A nanobody against a Legionella transcriptional regulator

Our target is a predicted transcriptional regulator from Legionella, possibly just one domain of it: MITNESKEALAYLESLIGKKPTLGDHLLAIRQGEEMTQAAFAKQLGVSRHYLCDIEHNRRYVSPKAAAEFADKLGYSSKQFVRLCLQDMLNREGLDLLVDIQSAA

The binder is a nanobody, and it starts as: EVQLVESGGGLVQTGDSLRLSCAASGSDEIPLAMAWFRQAPGKQRELVARVGLLGRTTYADFAKVRFTISRDTAKQTVYLQMSSLRPEDTAVYYCAVKQLLGDYWGQGTQVTVSS

Here is the predicted structure of the unmutated complex.
Amino acid sequence: MITNESKEALAYLESLIGKKPTLGDHLLAIRQGEEMTQAAFAKQLGVSRHYLCDIEHNRRYVSPKAAAEFADKLGYSSKQFVRLCLQDMLNREGLDLLVDIQSAA
Amino acid sequence: EVQLVESGGGLVQTGDSLRLSCAASGSDEIPLAMAWFRQAPGKQRELVARVGLLGRTTYADFAKVRFTISRDTAKQTVYLQMSSLRPEDTAVYYCAVKQLLGDYWGQGTQVTVSS
């Protein structure tokens, strides 16, 4: 089901082409692709809707530990979510660096 | 930079079943969705089915009854189980992966259904 709010979110995501997306942008893209409300997705992540809203609007940073927990709750790679979290931090600081993560030996 | 390796196509007879597989590798981006498309000679490429990260599926009308899409997130692999195949299902079947900043396509695998 597509709402006016979903249409606006999809337009925003399309505007990111050629830009450096945040972790919140990735979470918004996941939520939109699953056609979930913020409330339902927040419940999936184990956070309040308000907290998720702040993340999606780039008003709140996500710690590497929280990013790993989100990945676990989504059934996805914690390593990839932590990489995206750290890349977001570097991008916001204006540092032109790429993050690569390896598991500790 | 995503690499998609498709398999499972071939020549079969009307009424047969086939299972297509597509494995994705080579990207650190989240695969928001994986999908199968098909293109018959002289026609436009059309969606067959897609599956999201959390398992939500969407099917084309012609596929709803006879085809099943599934995803193995650990292997980054998508499958298309095709049953009761008909000559009109003859096409090149393409695997696709949707990521935030772009879509990626496999080379396609031919499925031919004879009378």

Nothing here has been tested at the bench; every structure and every effect on binding is a model's prediction. Residues are numbered sequentially along each chain, without an antibody numbering scheme.

The site is mostly helical. The binder's CDR1 loop lies against target His26, Ala29, Ile30 and the stretch from Tyr76 to Leu84. CDR2 meets target Ile30, Glu34, Glu35, Leu74 and Tyr76, while CDR3 reaches Leu16, Pro21 and His26. Each trial makes one swap in the baseline, our best design so far.

Trial 1. The Asp28 to Glu variant is predicted to bind worse, so we drop it. In CDR1, Asp28 packs against target Arg83, forming a salt bridge and a backbone hydrogen bond. Glutamate keeps the charge and adds a carbon, yet the model cannot place this variant reliably, so we have no contacts to explain the loss.

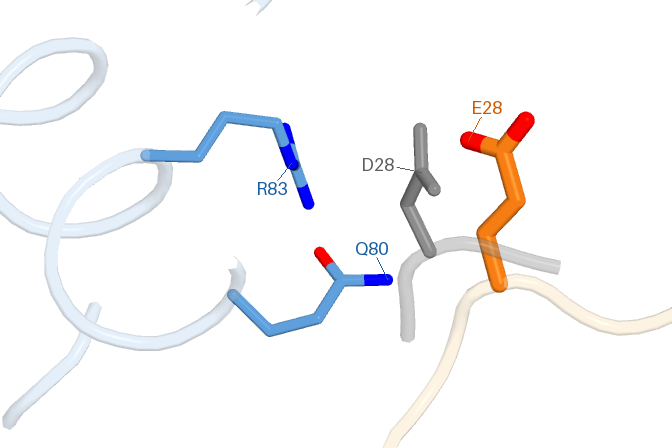
Binder Asp28 to Glu beside target Gln80 and Arg83, with the old side chain in gray, the new one in orange and the target's residues in blue. Only one of the repeated predictions is pictured each time, with dashes for its possible hydrogen bonds; only those that persist from model to model count as bonds in the text.

Trial 2. With Ile30 to Pro, the binder is expected to grip the target worse. This CDR1 isoleucine nestles among target His26, Ile30, Tyr76, Phe81 and Leu84. The variant's pose is uncertain, but proline plausibly fills less of that largely hydrophobic patch and constrains the loop.

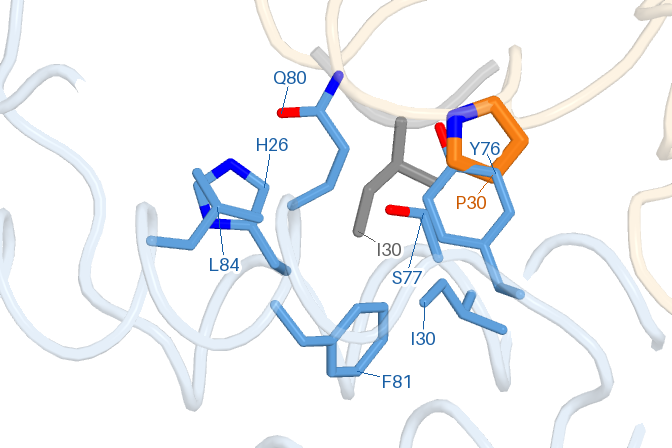
Binder Ile30 to Pro, laid onto the earlier pose, with target His26, Ile30, Tyr76, Phe81 and Leu84.

Trial 3. Asp28 to Ser is predicted to preserve the baseline's affinity. Serine gives up the salt bridge and only grazes target Gln80 and Arg83, so the charge pair seems dispensable. With nothing gained, we keep aspartate.

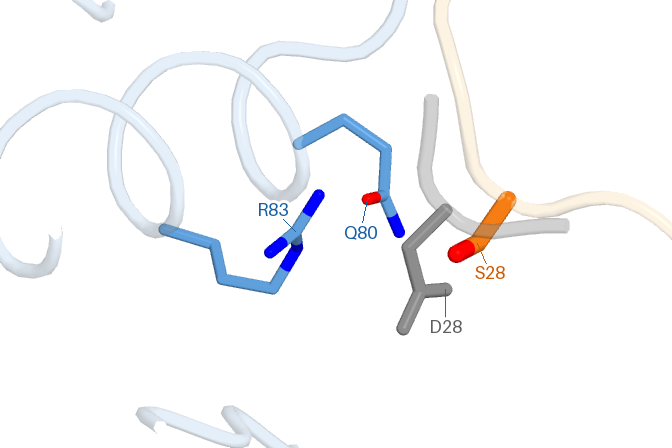
Binder Asp28 to Ser near target Gln80 and Arg83.

Trial 4. The computed affinity with Leu32 to Phe trails the baseline's. Leu32, in CDR1, rests on target Ala29 and Ile30. No dependable pose emerges for the variant, though a rigid ring may be too bulky so close to that helix.

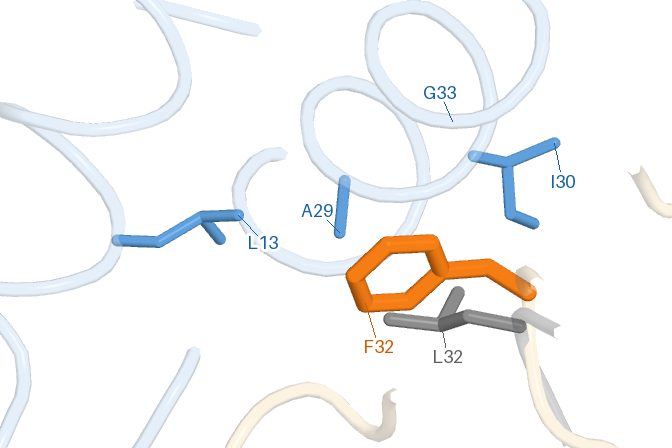
Binder Leu32 to Phe with target Leu13, Ala29, Ile30 and Gly33.

Trial 5. With Gly52 to Pro, modelled binding comes out far weaker. The CDR2 glycine only brushes target Glu34, but the next two binder residues both hydrogen-bond to that glutamate through their backbone. Proline may bend the loop out of this arrangement, although we have no trustworthy pose to check.

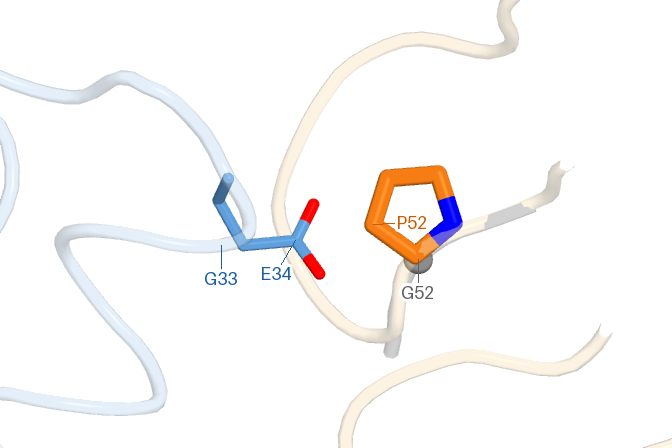
Binder Gly52 to Pro, overlaid on the earlier pose, beside target Gly33 and Glu34.

Trial 6. If we swap Leu100 to Met, binding is likely to be poorer. This CDR3 leucine sits against target Pro21 and His26. Methionine is also hydrophobic, but unbranched and more flexible, so perhaps it settles less well. The model leaves its placement unresolved.

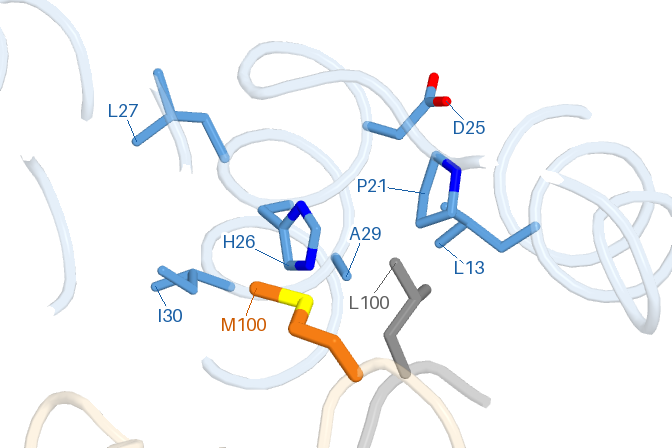
Binder Leu100 to Met, set onto the earlier pose, with target residues including Pro21, Asp25, His26 and Ala29.

Trial 7. The Ile30 to Trp variant is expected to bind worse, and we set it aside. Again the pose is unreliable. The space isoleucine occupies between target His26, Tyr76 and Phe81 probably cannot take a double ring.

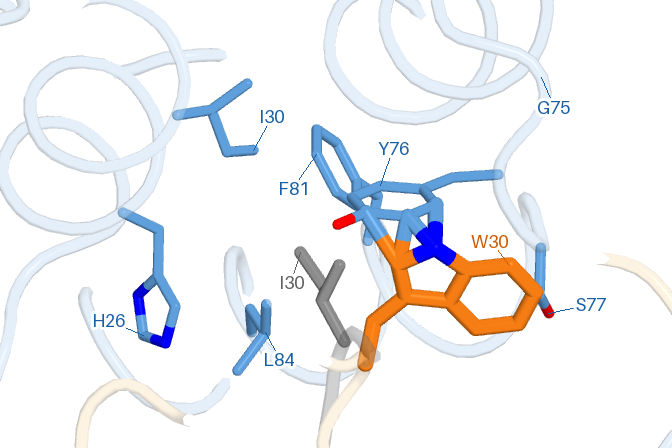
Binder Ile30 to Trp among target His26, Ile30, Tyr76, Phe81 and Leu84.

Trial 8. With Asp28 to Tyr, the predicted grip is about the same, and the baseline stands. The backbone hydrogen bond to target Arg83 survives, while the salt bridge and packing go. Both a small and a large neutral residue are tolerated here, which leaves glutamate's result a puzzle.

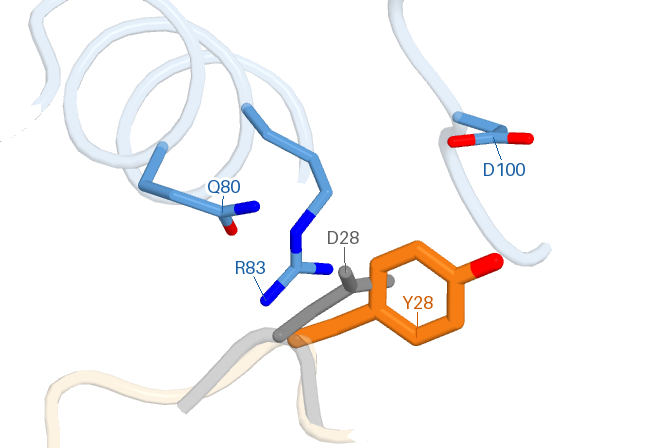
Binder Asp28 to Tyr with target Gln80, Arg83 and Asp100.

Trial 9. Leu53 to Phe is predicted to enhance affinity, and it becomes the baseline. In CDR2, leucine packs on target Ile30 and Tyr76, with a backbone hydrogen bond to Glu34. Phenylalanine keeps all of that and also reaches target Leu74. Fuller coverage of this hydrophobic patch apparently outweighs the packing that binder Arg56 loses on target Glu35.

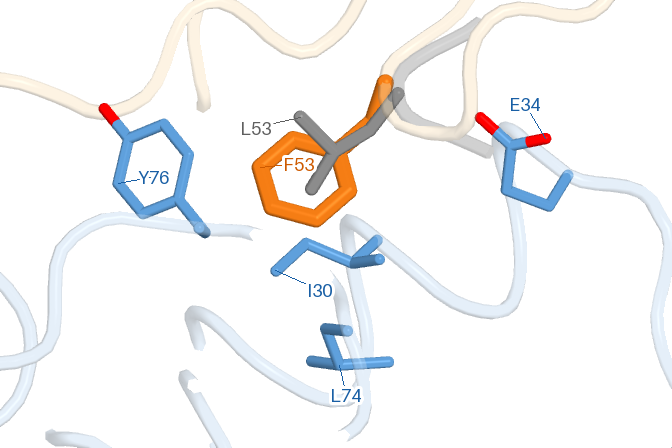
Binder Leu53 to Phe with target Ile30, Glu34, Leu74 and Tyr76.

Trial 10. The computed affinity with Leu54 to Ser falls far below the baseline's. This CDR2 leucine lies against target Glu34 and Leu74, and its backbone hydrogen-bonds to Glu34. The variant has no convincing pose, but a small polar side chain would presumably leave that surface uncovered.

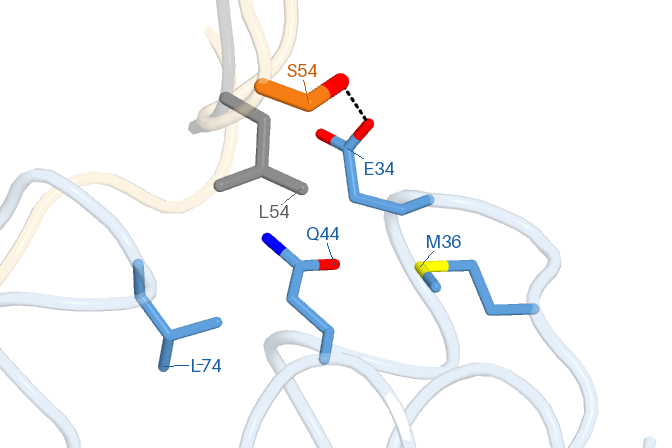
Binder Leu54 to Ser with target Glu34, Met36, Gln44 and Leu74.

Trial 11. With Ile30 to Val, predicted binding comes out weaker. Valine is just one carbon smaller, yet it holds only target Tyr76, losing His26, Ile30, Phe81 and Leu84. Binder Pro31 slips off target Tyr76 too. Taken with proline and tryptophan, this suggests a patch closely matched to isoleucine's size and shape.

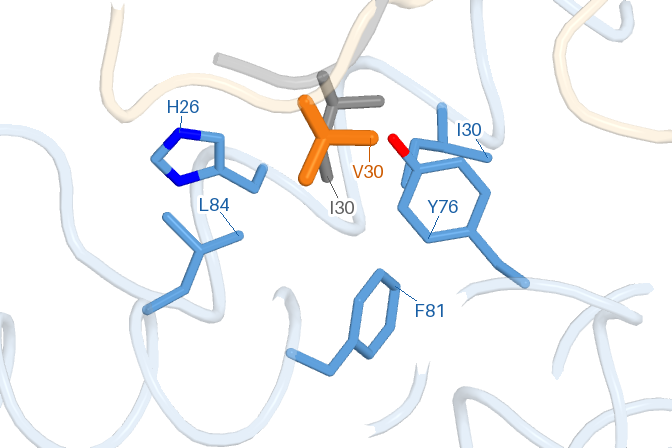
Binder Ile30 to Val with target His26, Ile30, Tyr76, Phe81 and Leu84.

Trial 12. If we swap Gly52 to Lys, binding is likely to be better, and we carry it forward with Phe53. Where glycine made only glancing contact, lysine packs along target Glu34 and hydrogen-bonds to the backbone of Gly33. The pose also shifts: binder Phe37 and Ala96 now pack on target Ile2, and binder Arg50 hydrogen-bonds to its backbone. The gain may come from the lysine's own contacts, the new seating, or both.

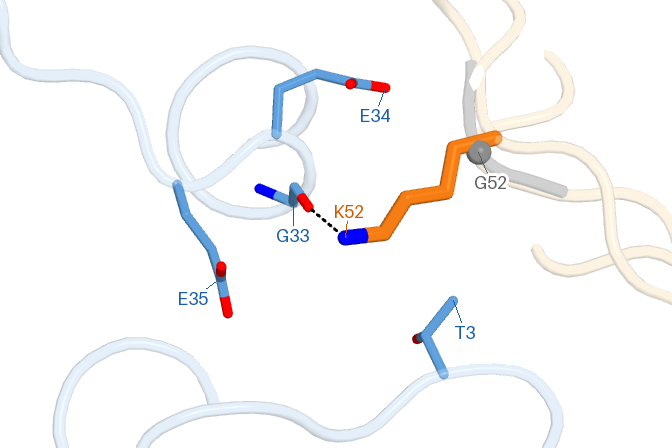
Binder Gly52 to Lys with target Thr3, Gly33, Glu34 and Glu35.

Trial 13. The Leu100 to Gly variant is modelled as a weaker binder, so leucine stays. In the current baseline it covers target Leu16, Pro21, Asp25 and His26, whereas glycine just skims Leu13. Binder Leu101 picks up target Leu13, Glu14 and Ile17, but CDR1 loses contacts with target His26, Ile30 and Arg83. A side chain at position 100 seems to help seat both loops.

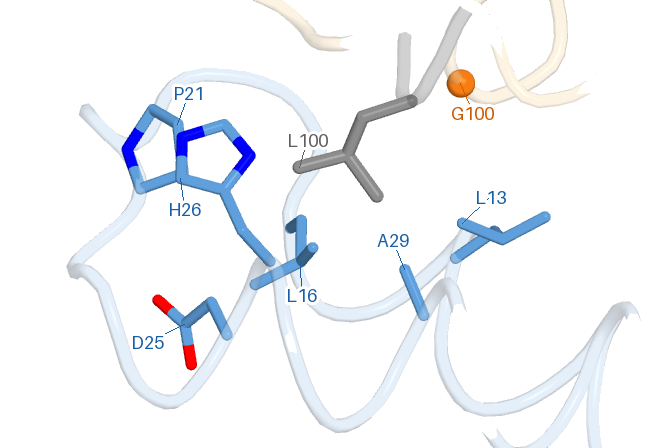
Binder Leu100 to Gly with target Leu13, Leu16, Pro21, Asp25, His26 and Ala29.

Trial 14. With Leu101 to Lys, the binder is expected to grip about as well as before, and we keep leucine. Lysine's long hydrocarbon stem preserves this CDR3 position's packing on target Leu16 and Pro21, and the residue adds hydrogen bonds to the backbone of Leu16 and Lys19. Binder Glu29, however, loses its hydrogen bond to target His26, and the changes may roughly cancel.

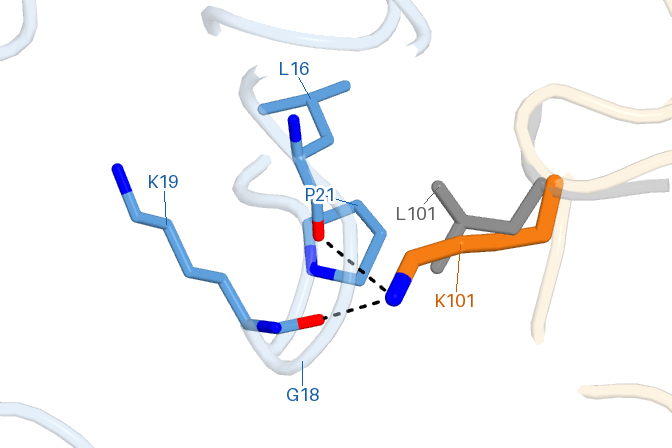
Binder Leu101 to Lys with target Leu16, Gly18, Lys19 and Pro21.

Trial 15. Leu100 to Ile is predicted to raise affinity, and it joins the baseline. Isoleucine keeps target Pro21, Asp25 and His26, and trades Leu16 for Ala29. Branching closer to the backbone may suit this helix face better. The gain comes even though binder Asp28 loses its salt bridge to target Arg83, and binder Ile30 its contact with the target's own Ile30.

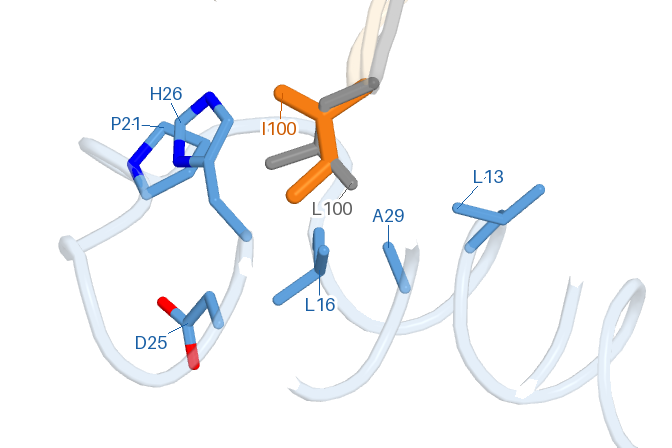
Binder Leu100 to Ile with target Leu13, Leu16, Pro21, Asp25, His26 and Ala29.

Trial 16. The modelled affinity with Leu54 to Arg trails the baseline's by a wide margin. Arginine still touches target Leu74 and hydrogen-bonds to the backbone of Lys73, but leucine's packing on Glu34 and its backbone bond there are gone. Binder Phe53 now packs on target Glu34, while losing its own backbone bond to it and its contact with Phe81. Binder Thr73 lets go of target Ser77, and new CDR1 backbone bonds to target Tyr76 and Gln80 do not compensate. As with serine, the likely lesson is that this spot needs leucine's hydrophobic fit, even beside an acidic residue.

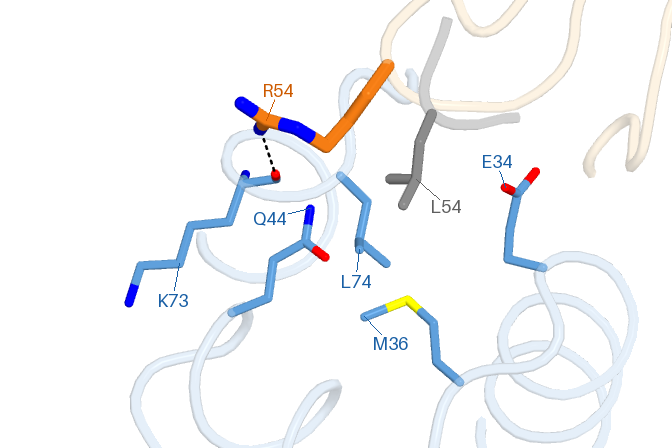
Binder Leu54 to Arg with target Glu34, Met36, Gln44, Lys73 and Leu74.

Trial 17. With Ile100 to Asn, computed binding comes out much weaker. Asparagine is similar in size but polar, and it leaves target Pro21, Asp25, His26 and Ala29 for Leu13. Binder Phe37, Arg50 and Ala96 also lose their packing or backbone bond to target Ile2. Binder Asp28 regains its salt bridge, again suggesting that this charge pair matters less than the packing.

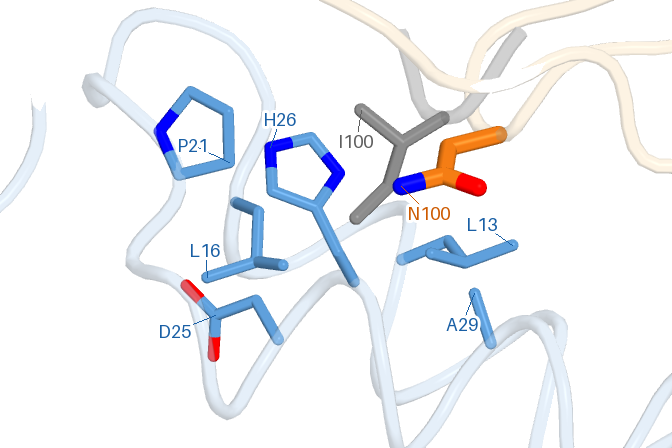
Binder Ile100 to Asn with target Leu13, Leu16, Pro21, Asp25, His26 and Ala29.

The best design carries Gly52 to Lys, Leu53 to Phe and Leu100 to Ile. It is predicted to bind far better than the start, with a confidently modelled interface: EVQLVESGGGLVQTGDSLRLSCAASGSDEIPLAMAWFRQAPGKQRELVARVKFLGRTTYADFAKVRFTISRDTAKQTVYLQMSSLRPEDTAVYYCAVKQILGDYWGQGTQVTVSS

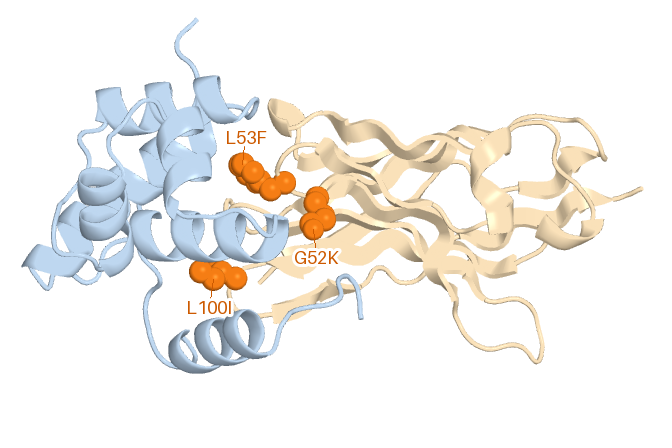
The whole final complex, with the target in pale blue, the binder in pale orange and the side chains that differ from the start as orange spheres.

So what does this target want? The predictions favor well-fitted hydrophobic side chains on all three loops. In CDR1, that means binder Ile30 against target His26 and Phe81, and binder Leu32 against target Ala29 and Ile30. In CDR2, it means Phe53 across target Ile30, Leu74, Tyr76 and Phe81, with Leu54 beside it and both backbones bonded to target Glu34. In CDR3, it means a branched hydrophobic residue at 100, preferably isoleucine, against target Pro21, Asp25, His26 and Ala29. The predictions also favor lysine at binder position 52, reaching target Gly33 in a pose that engages Ile2.

Binder positions 28 and 101 are more forgiving: serine or tyrosine serves at the first, though glutamate does not, and lysine serves at the second. The models argue against proline at 30 or 52, resizing Ile30, phenylalanine at 32, polar or charged residues at 54, and glycine, methionine or asparagine at 100. Above all, they favor protecting the packing and the backbone bonds to target Glu34 over holding on to the salt bridge with Arg83.